Target, a nucleotidyltransferase domain-containing protein from Cysteiniphilum (possibly a single domain of it): MLLRDKDHKLLVVLANNTIKTPCEIWVYGSRVDGSAHEASDLDLVIRSHDLKPLHTSELQAFKEAIQISNIPILVQVLDWARIPKVFHENILKRYAILKPLS

Starting binder, a nanobody of 117 residues: QVQLQESGGGLVEAGGSLRLSCLGSGLISRLVVIGWFRQAPGKEREFVASITVEIDVTNYADSVKGRFTISRDNAKNTVYLQMSSLKPEDTAVYYCAGWFPGIGAVWGQGTQVTVSS

Here is the predicted structure of the unmutated complex.
């Protein structure tokens, strides 16, 4: 995936400190399909271990921490459990793991 | 709970320097990320600089890159913004904001920086 190492490390630290539910975080979209450039949005989806919806407070905490860090690209964050199943099928065609299950 | 208090603002001539401080007090949990923001009259608040503590990763707005430096002193529970080569367009109220586990985002009250020509 096209992502600076410093931004990758930053996002993992923020996720580990804001989302306490065991989860994976996947990158999908242009940064994994070869169409991205340095300013492209970063598309993230969070998958809880049991694939149930995250508490909205965890998702908001992660977004707040990202906002304070002001990583120099727009980060879009979705909850796997809250998006339609057709989007699951599209993401499964091509993704990279940003944060492994933990 | 946690409180953030800015200090070090004031009036300075263009080309000058100031150092802002952001002091944390109260029930201090581990600071995850802290940043500086500013708001000039009639403008929206904008990002200036941040540091992600565990990994010492910094980010800067393009408008301040090379002139401003964010740093921290763990022993004093303080984050600094060293501002150099100040310009009239740096005139704003400067705020610090941090994210703390169990608490969330905390914002300071702001300190005025005025850069005269």
């Amino acid at each position: 995936m096209l992502l600076r190492d410093k931004d990758h490390k930053l996002l993992v630290v923020l996720a580990n400190n804001t989302i306490k539910t065991p989860c994976e975080i996947w990158v999908y979209g242009s940064r994994v399909d070869g169409s991205a450039h340095e300013a492209s949005d970063l598309d993230l989806v969070i998958r809880s271990h049991d694939l149930k919806p995250l508490h909205t407070s965890e998702l908001q905490a992660f977004k707040e921490a990202i906002q304070i860090s002001n990583i120099p690209i727009l980060v879009q964050v979705l909850d796997w459990a809250r998006i339609p199943k057709v989007f699951h099928e599209n993401i499964l065609k091509r993704y990279a793991i940003l944060k492994p299950l933990s | 709970q946690v409180q953030l208090q800015e200090s070090g603002g004031g009036l300075v001539e263009a080309g000058g320097s100031l150092r802002l401080s952001c002091l944390g007090s109260g029930l201090i949990s581990r600071l995850v990320v802290i940043g500086w923001f500013r708001q000039a009259p009639g403008k929206e608040r904008e990002f200036v600089a941040s540091i992600t503590v565990e990994i010492d990763v910094t980010n800067y707005a393009d408008s301040v890159k090379g002139r401003f430096t964010i740093s921290r002193d763990n022993a004093k529970n303080t984050v600094y913004l060293q501002m150099s080569s100040l310009k009239p367009e740096d005139t704003a109220v400067y705020y610090c904001a941090g994210w703390f586990p169990g608490i969330g985002a905390v914002w300071g009250q702001g300190t005025q920086v005025t850069v005269s020509s």

The site comprises helical target residues from Lys6 to Thr18 and from Ala61 to Ser69, together with the loop residues Asn70, Ile71 and Pro72. Numbering is sequential along each chain and follows no antibody scheme. All structures and binding outcomes here are computed, not measured. Each trial is compared with the reference, the best design so far, which is initially the starting binder.

Trial 1 introduces p.Val32Leu+p.Val33Pro+p.Ala105Met, and predicted affinity falls sharply. In the reference, CDR1 residue Val32 meets target Asn17, Val33 lies against target Leu14, Ala65, Ile68 and Ser69, and Ala105 in CDR3 grazes target Glu64 and Ile68. The variant cannot be placed reliably. Proline may distort CDR1, but no mutation is isolated.

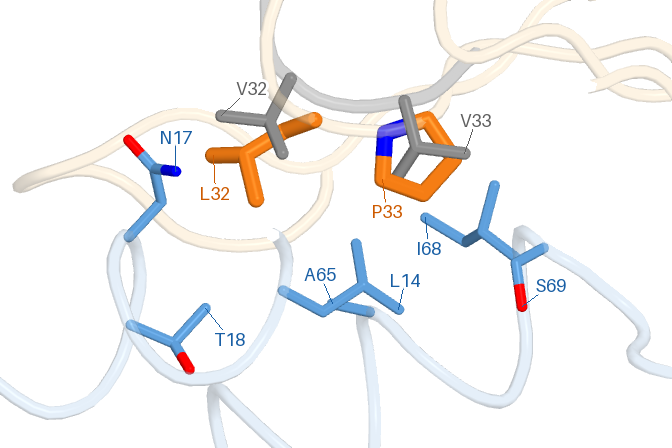
p.Val32Leu and p.Val33Pro beside target Leu14, Asn17, Ala65 and Ile68, with old side chains gray, new ones orange and target residues blue. Dashes in these pictures mark polar contacts in a single prediction; the text goes by what most predictions agree on, which may be fewer bonds.

In trial 2, p.Val33Ile is predicted to be severely damaging. Valine's contacts with target Leu14, Ala65, Ile68 and Ser69 give way to an uncertain binding arrangement. Isoleucine adds just one methylene group, which suggests little spare room between the target helices.

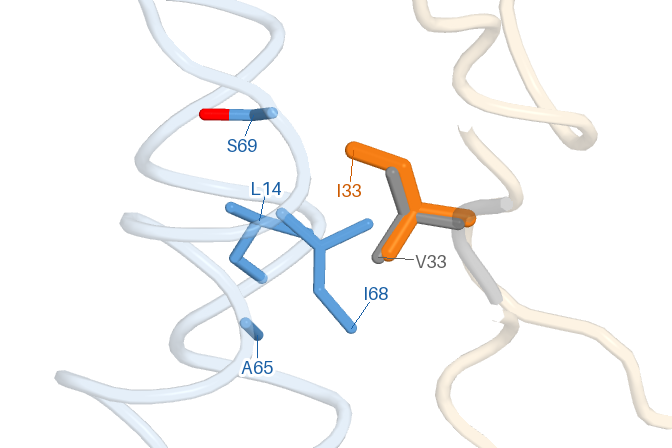
p.Val33Ile with target Leu14, Ala65, Ile68 and Ser69.

Trial 3, p.Val53Pro+p.Val57Thr+p.Pro101Ala, leaves predicted affinity about the same and is not retained. Binder positions 53 and 101 have no stable target contact before or after. In CDR2, Thr57 keeps valine's contact with target Lys6 but not with Leu10, and binder Val33 loses target Ala65. These losses seem inexpensive or are offset.

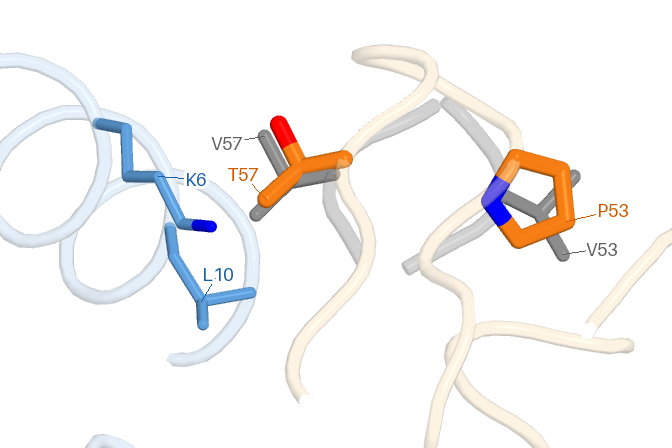
p.Val53Pro and p.Val57Thr with target Lys6 and Leu10.

With p.Trp99Leu in trial 4, predicted affinity rises, and the variant becomes the reference. The CDR3 tryptophan spans target Asn17, Thr18, Ala61, Glu64, Ala65 and Ile68, whereas leucine rests only on Ala65. Binder Ala105 now settles against target Glu64. A smaller hydrophobic side chain may let CDR3 sit closer to the helix, even though it reaches less of the surface itself.

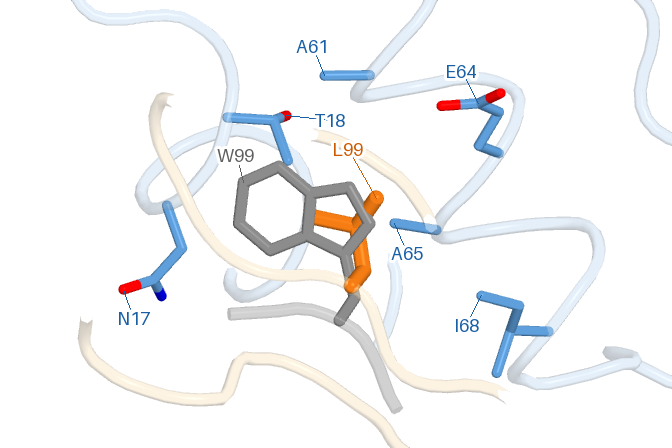
p.Trp99Leu with target Asn17, Thr18, Ala61, Glu64, Ala65 and Ile68.

The predicted effect of p.Arg30Tyr in trial 5 is negative. Neither side chain at this CDR1 position engages the target steadily. Elsewhere, binder framework residue Phe37 loses target Ile68, and binder Asn59 loses a hydrogen bond to target Lys6, so the effect is presumably indirect.

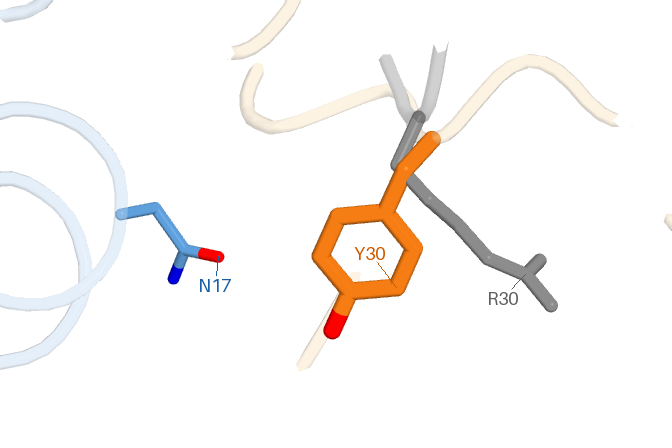
p.Arg30Tyr with target Asn17.

Trial 6 tests p.Gly35Thr, which is predicted to be highly damaging. Gly35, in CDR1, only brushes target Ile68, and the threonine variant yields no dependable complex. A branched side chain may fill space that Ile68 needs, or disturb the nanobody's own fold.

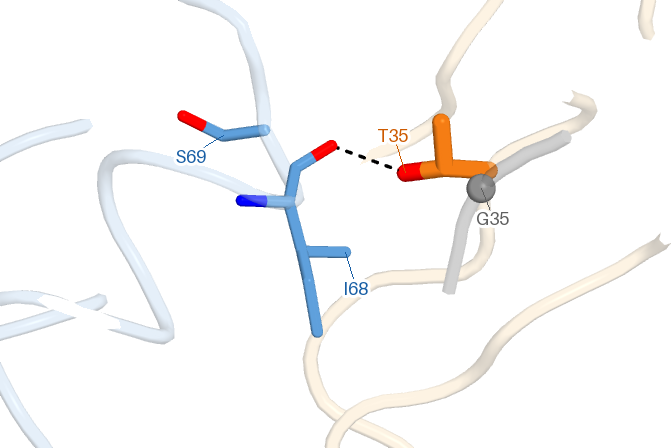
p.Gly35Thr with target Ile68 and Ser69.

In trial 7, p.Pro101Val is predicted to be tolerated, without gain, and the reference stands. Proline skims target Asn17, and valine skims both Asn17 and Lys20. This CDR3 position appears too peripheral for the exchange to matter.

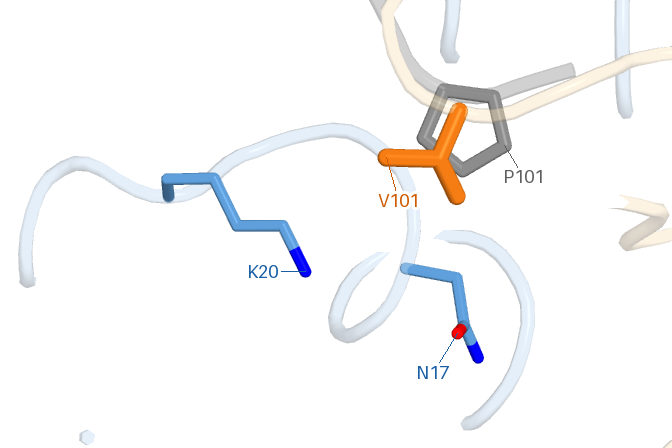
p.Pro101Val with target Asn17 and Lys20.

For p.Ser50Asn in trial 8, the predicted effect is strongly negative. Ser50, in CDR2, nestles against target Ser69 and hydrogen-bonds to its backbone. With asparagine, the binder's placement becomes uncertain. An amide can also donate a hydrogen bond, but is probably too bulky for the spacing that suits a short hydroxyl.

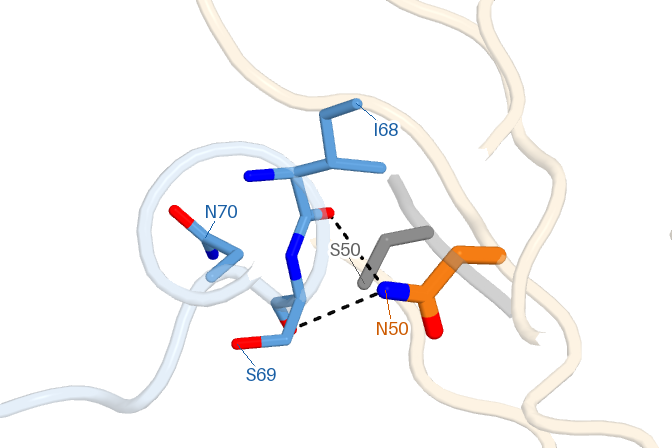
p.Ser50Asn with target Ile68, Ser69 and Asn70.

Trial 9 combines p.Val57Gln+p.Asn59Gln+p.Ala105Arg, and the predicted effect is positive, so all three enter the reference. Gln57 keeps valine's contact with target Lys6 and adds a hydrogen bond to its backbone. Arg105 preserves alanine's contact and backbone hydrogen bond with target Glu64, while also lying against Ile68 and hydrogen-bonding to Gln67. Gln59, by contrast, gives up asparagine's hydrogen bonds to target Lys6 and the Ser69 backbone, leaving only glancing contacts. Binder Phe37 loses target Ile68, and binder Thr58 loses its backbone hydrogen bond to target Lys6. The longer reach at 57 and 105 may outweigh these losses, but the contributions cannot be separated.

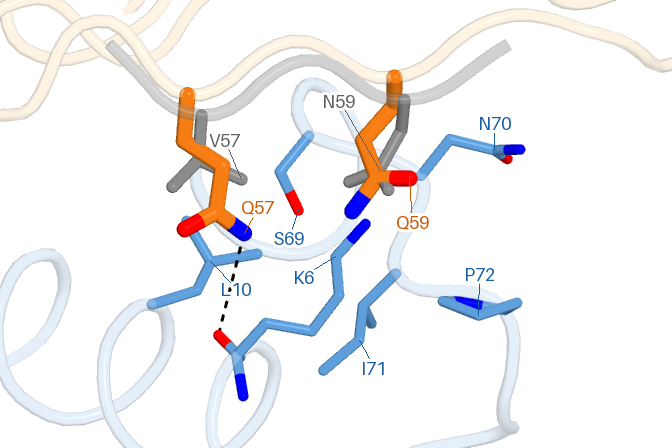
p.Val57Gln and p.Asn59Gln with target Lys6, Leu10 and Ser69 to Pro72.

Trial 10 applies p.Val33Ile to this reference, and predicted affinity falls. Isoleucine meets the same target residues as valine (Leu14, Ala65, Ile68 and Ser69), but binder Ser50 no longer fits closely against target Ser69. The extra bulk finds no new partner and may nudge the neighboring surfaces apart.

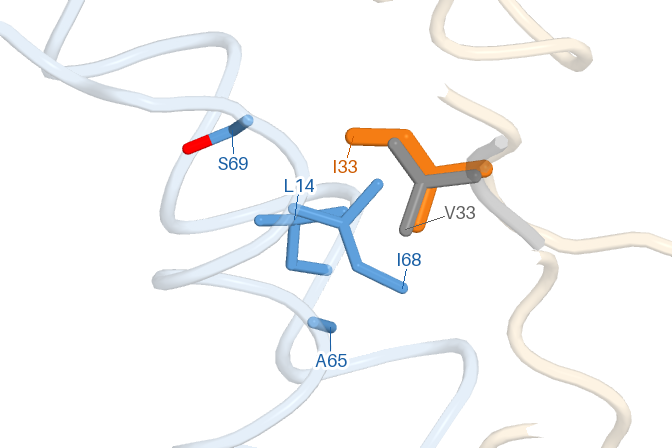
p.Val33Ile with target Leu14, Ala65, Ile68 and Ser69.

The predicted effect of p.Gln59Ile in trial 11 is neutral, and glutamine stays. Its faint contacts with target Lys6, Leu10 and Ser69 to Pro72 are exchanged for a firmer one between isoleucine and Asn70. In this background, a polar group at 59 seems dispensable.

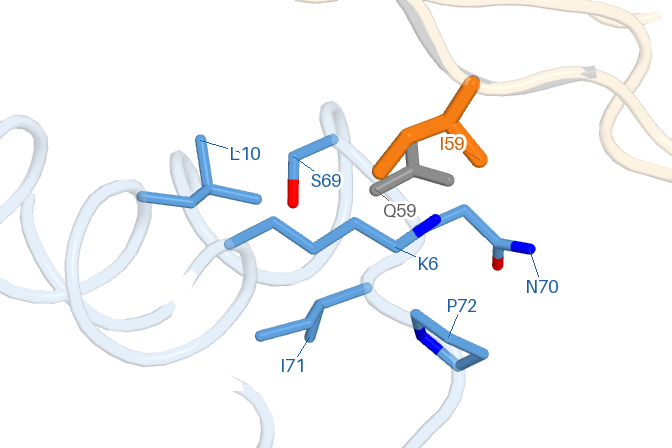
p.Gln59Ile with target Lys6, Leu10 and Ser69 to Pro72.

With p.Arg105Leu in trial 12, predicted affinity falls steeply. Arginine lies along target Glu64 and Ile68, with hydrogen bonds to Glu64 and Gln67, whereas the leucine variant has no reliably modelled interface. Leucine's shape may fit poorly against this helix, although the contacts do not establish a cause.

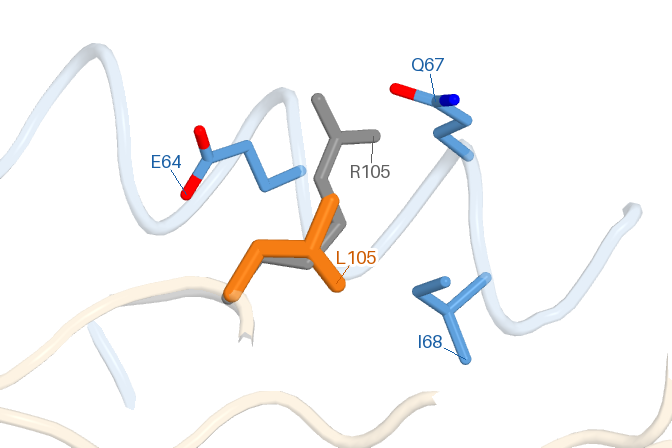
p.Arg105Leu with target Glu64, Gln67 and Ile68.

Trial 13, p.Ala97Tyr, is predicted to be very damaging. Ala97, at the base of CDR3, lightly touches target Ile68, and no convincing complex is obtained with tyrosine. As at binder position 35, a small residue may be what leaves room for Ile68.

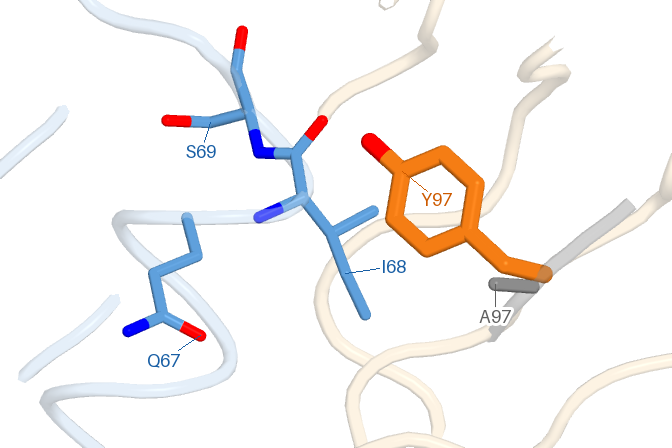
p.Ala97Tyr, overlaid on the reference pose, with target Gln67, Ile68 and Ser69.

In trial 14, p.Arg30Tyr+p.Val33Ile+p.Ile34Met has a strongly negative predicted effect. Contacts at these CDR1 positions hardly change: Tyr30 has no stable partner, Ile33 keeps valine's partners, and Met34 grazes target Ile68 as isoleucine does. They do not explain the drop. Ile33 is a plausible contributor given trial 10, but the role of Met34 is unresolved.

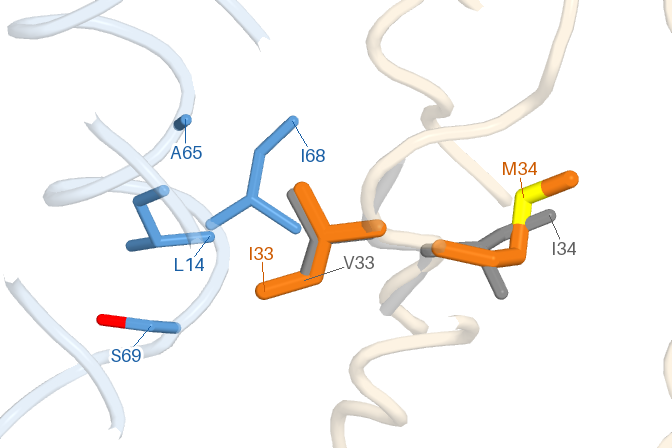
p.Val33Ile and p.Ile34Met with target Leu14, Ala65, Ile68 and Ser69.

Trial 15 makes p.Gln57Trp, and predicted affinity falls. Tryptophan keeps the contact with target Lys6 and extends to Leu10, Ser69 and Ile71, while binder Gln59 gains target Asn70. However, the hydrogen bond to the Lys6 backbone disappears. Broader coverage apparently fails to compensate for losing that bond or accommodating the ring.

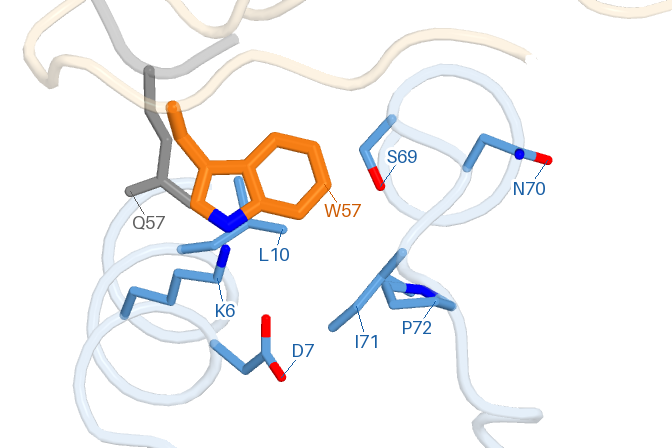
p.Gln57Trp with target Lys6, Leu10, Ser69 and Ile71.

For p.Gln59Tyr+p.Ala97Pro+p.Gly104Arg in trial 16, predicted affinity falls far below the reference. The original residues make only slight contacts: Gln59 around target Lys6 and the Asn70 loop, Ala97 with target Ile68, and Gly104 with target Glu64. The variant's position on the target is unresolved. Added bulk or a proline-strained CDR3 base could be responsible.

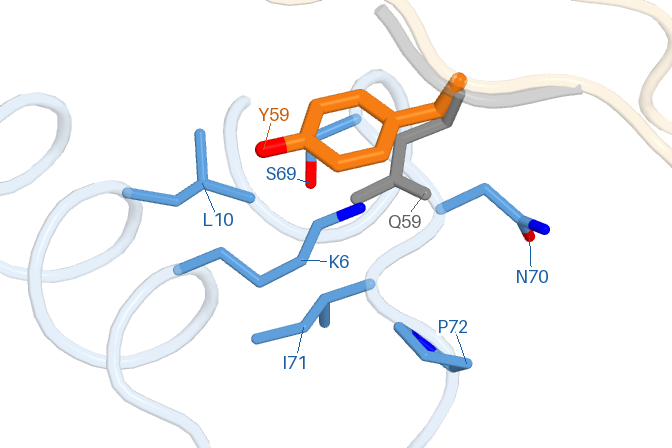
p.Gln59Tyr, overlaid on the reference pose, with target Lys6, Leu10 and Ser69 to Pro72.

Trial 17, p.Val32Lys+p.Gly104His+p.Arg105Asn, is predicted to be severely damaging. It replaces the side chains that meet target Asn17 (Val32) and target Glu64, Gln67 and Ile68 (Arg105), along with the flexible glycine beside Glu64. No trustworthy interface emerges, and the loss cannot be assigned to any one mutation.

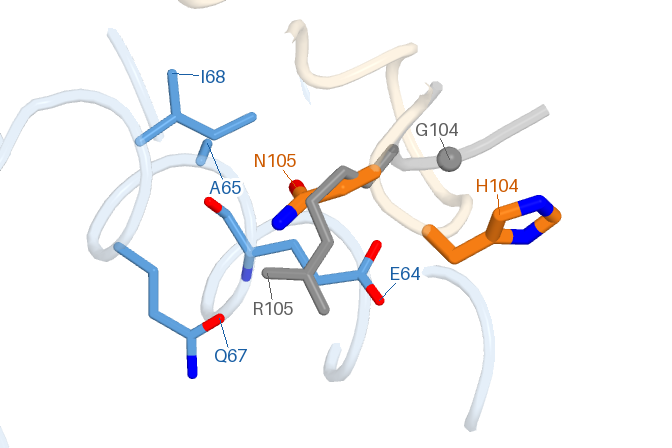
p.Gly104His and p.Arg105Asn, overlaid on the reference pose, with target Glu64, Ala65, Gln67 and Ile68.

In trial 18, p.Arg105Ile is predicted to be advantageous and is carried forward. Isoleucine keeps arginine's contacts with target Glu64 and Ile68 without either hydrogen bond. Binder Phe37 regains target Ile68 and binder Leu99 reaches target Glu64, although binder Val33 loses target Leu14. Since leucine is predicted to fare much worse, hydrophobicity alone is not the explanation. Branching next to the backbone may hold CDR3 in a shape that suits the helix.

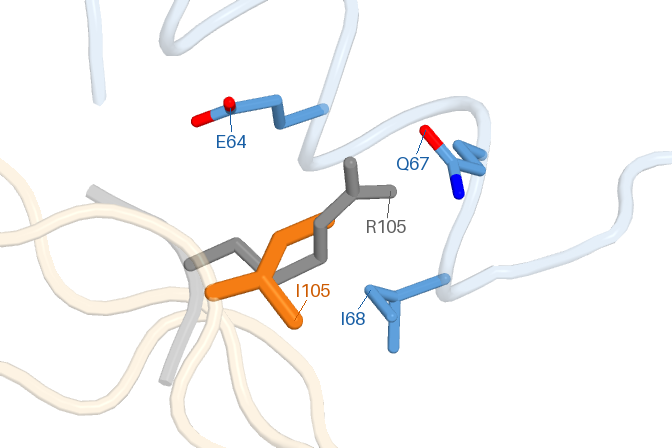
p.Arg105Ile with target Glu64, Gln67 and Ile68.

Trial 19 applies p.Arg30Tyr to this reference, where it is predicted to be tolerated but is not retained. Again, neither residue holds a target contact. The contrast with trial 5 suggests that its effect depends on the rest of the binder.

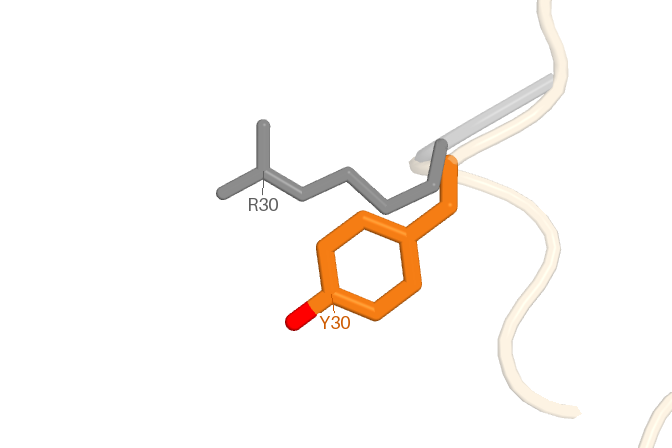
p.Arg30Tyr, with no target residue near enough to be drawn.

The best design overall is that of trial 18, which differs from the start by p.Val57Gln+p.Asn59Gln+p.Trp99Leu+p.Ala105Ile. Its predicted affinity is far higher, and its interface is modelled with confidence.

Final binder: QVQLQESGGGLVEAGGSLRLSCLGSGLISRLVVIGWFRQAPGKEREFVASITVEIDQTQYADSVKGRFTISRDNAKNTVYLQMSSLKPEDTAVYYCAGLFPGIGIVWGQGTQVTVSS

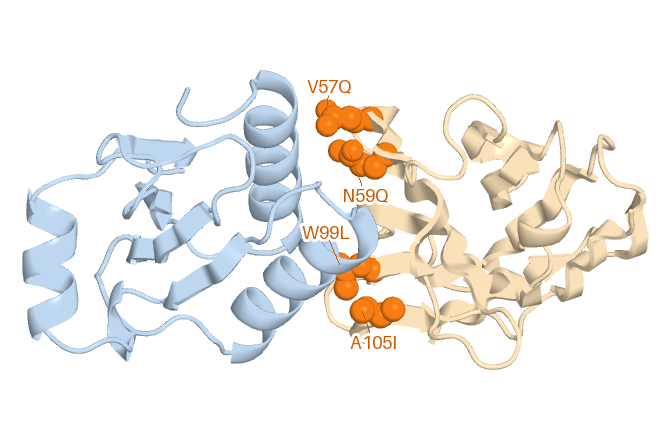
The final complex, with the target pale blue, the binder pale orange and side chains that differ from the start as orange spheres.

For this target, the predictions favor compact hydrophobic side chains along the helix from Glu64 to Ser69. Binder Val33, Phe37 and Ile105 converge on target Ile68, and Leu99 covers target Glu64 and Ala65. On the other helix, binder Val32 meets target Asn17, Thr52 meets Leu10, and Ile55 lies across Lys9, Leu10 and Val13, while framework Phe47 meets the target loop at Asn70. Hydrogen bonds run from binder Ser50 to the target Ser69 backbone, from Glu54 to Asn17 and from Gln57 to the Lys6 backbone, with the short hydroxyl at 50 and the slender amide at 57 preferred to bulkier replacements.

The predictions disfavor enlarging binder Val33, Gly35, Ser50 or Ala97, placing tryptophan at 57 or 99, and using leucine at 105. Positions 59 and 101 accept some variation, and tyrosine at 30 offers no predicted gain. Overall, a close fit around target Ile68 appears to matter more than the reach of any single side chain.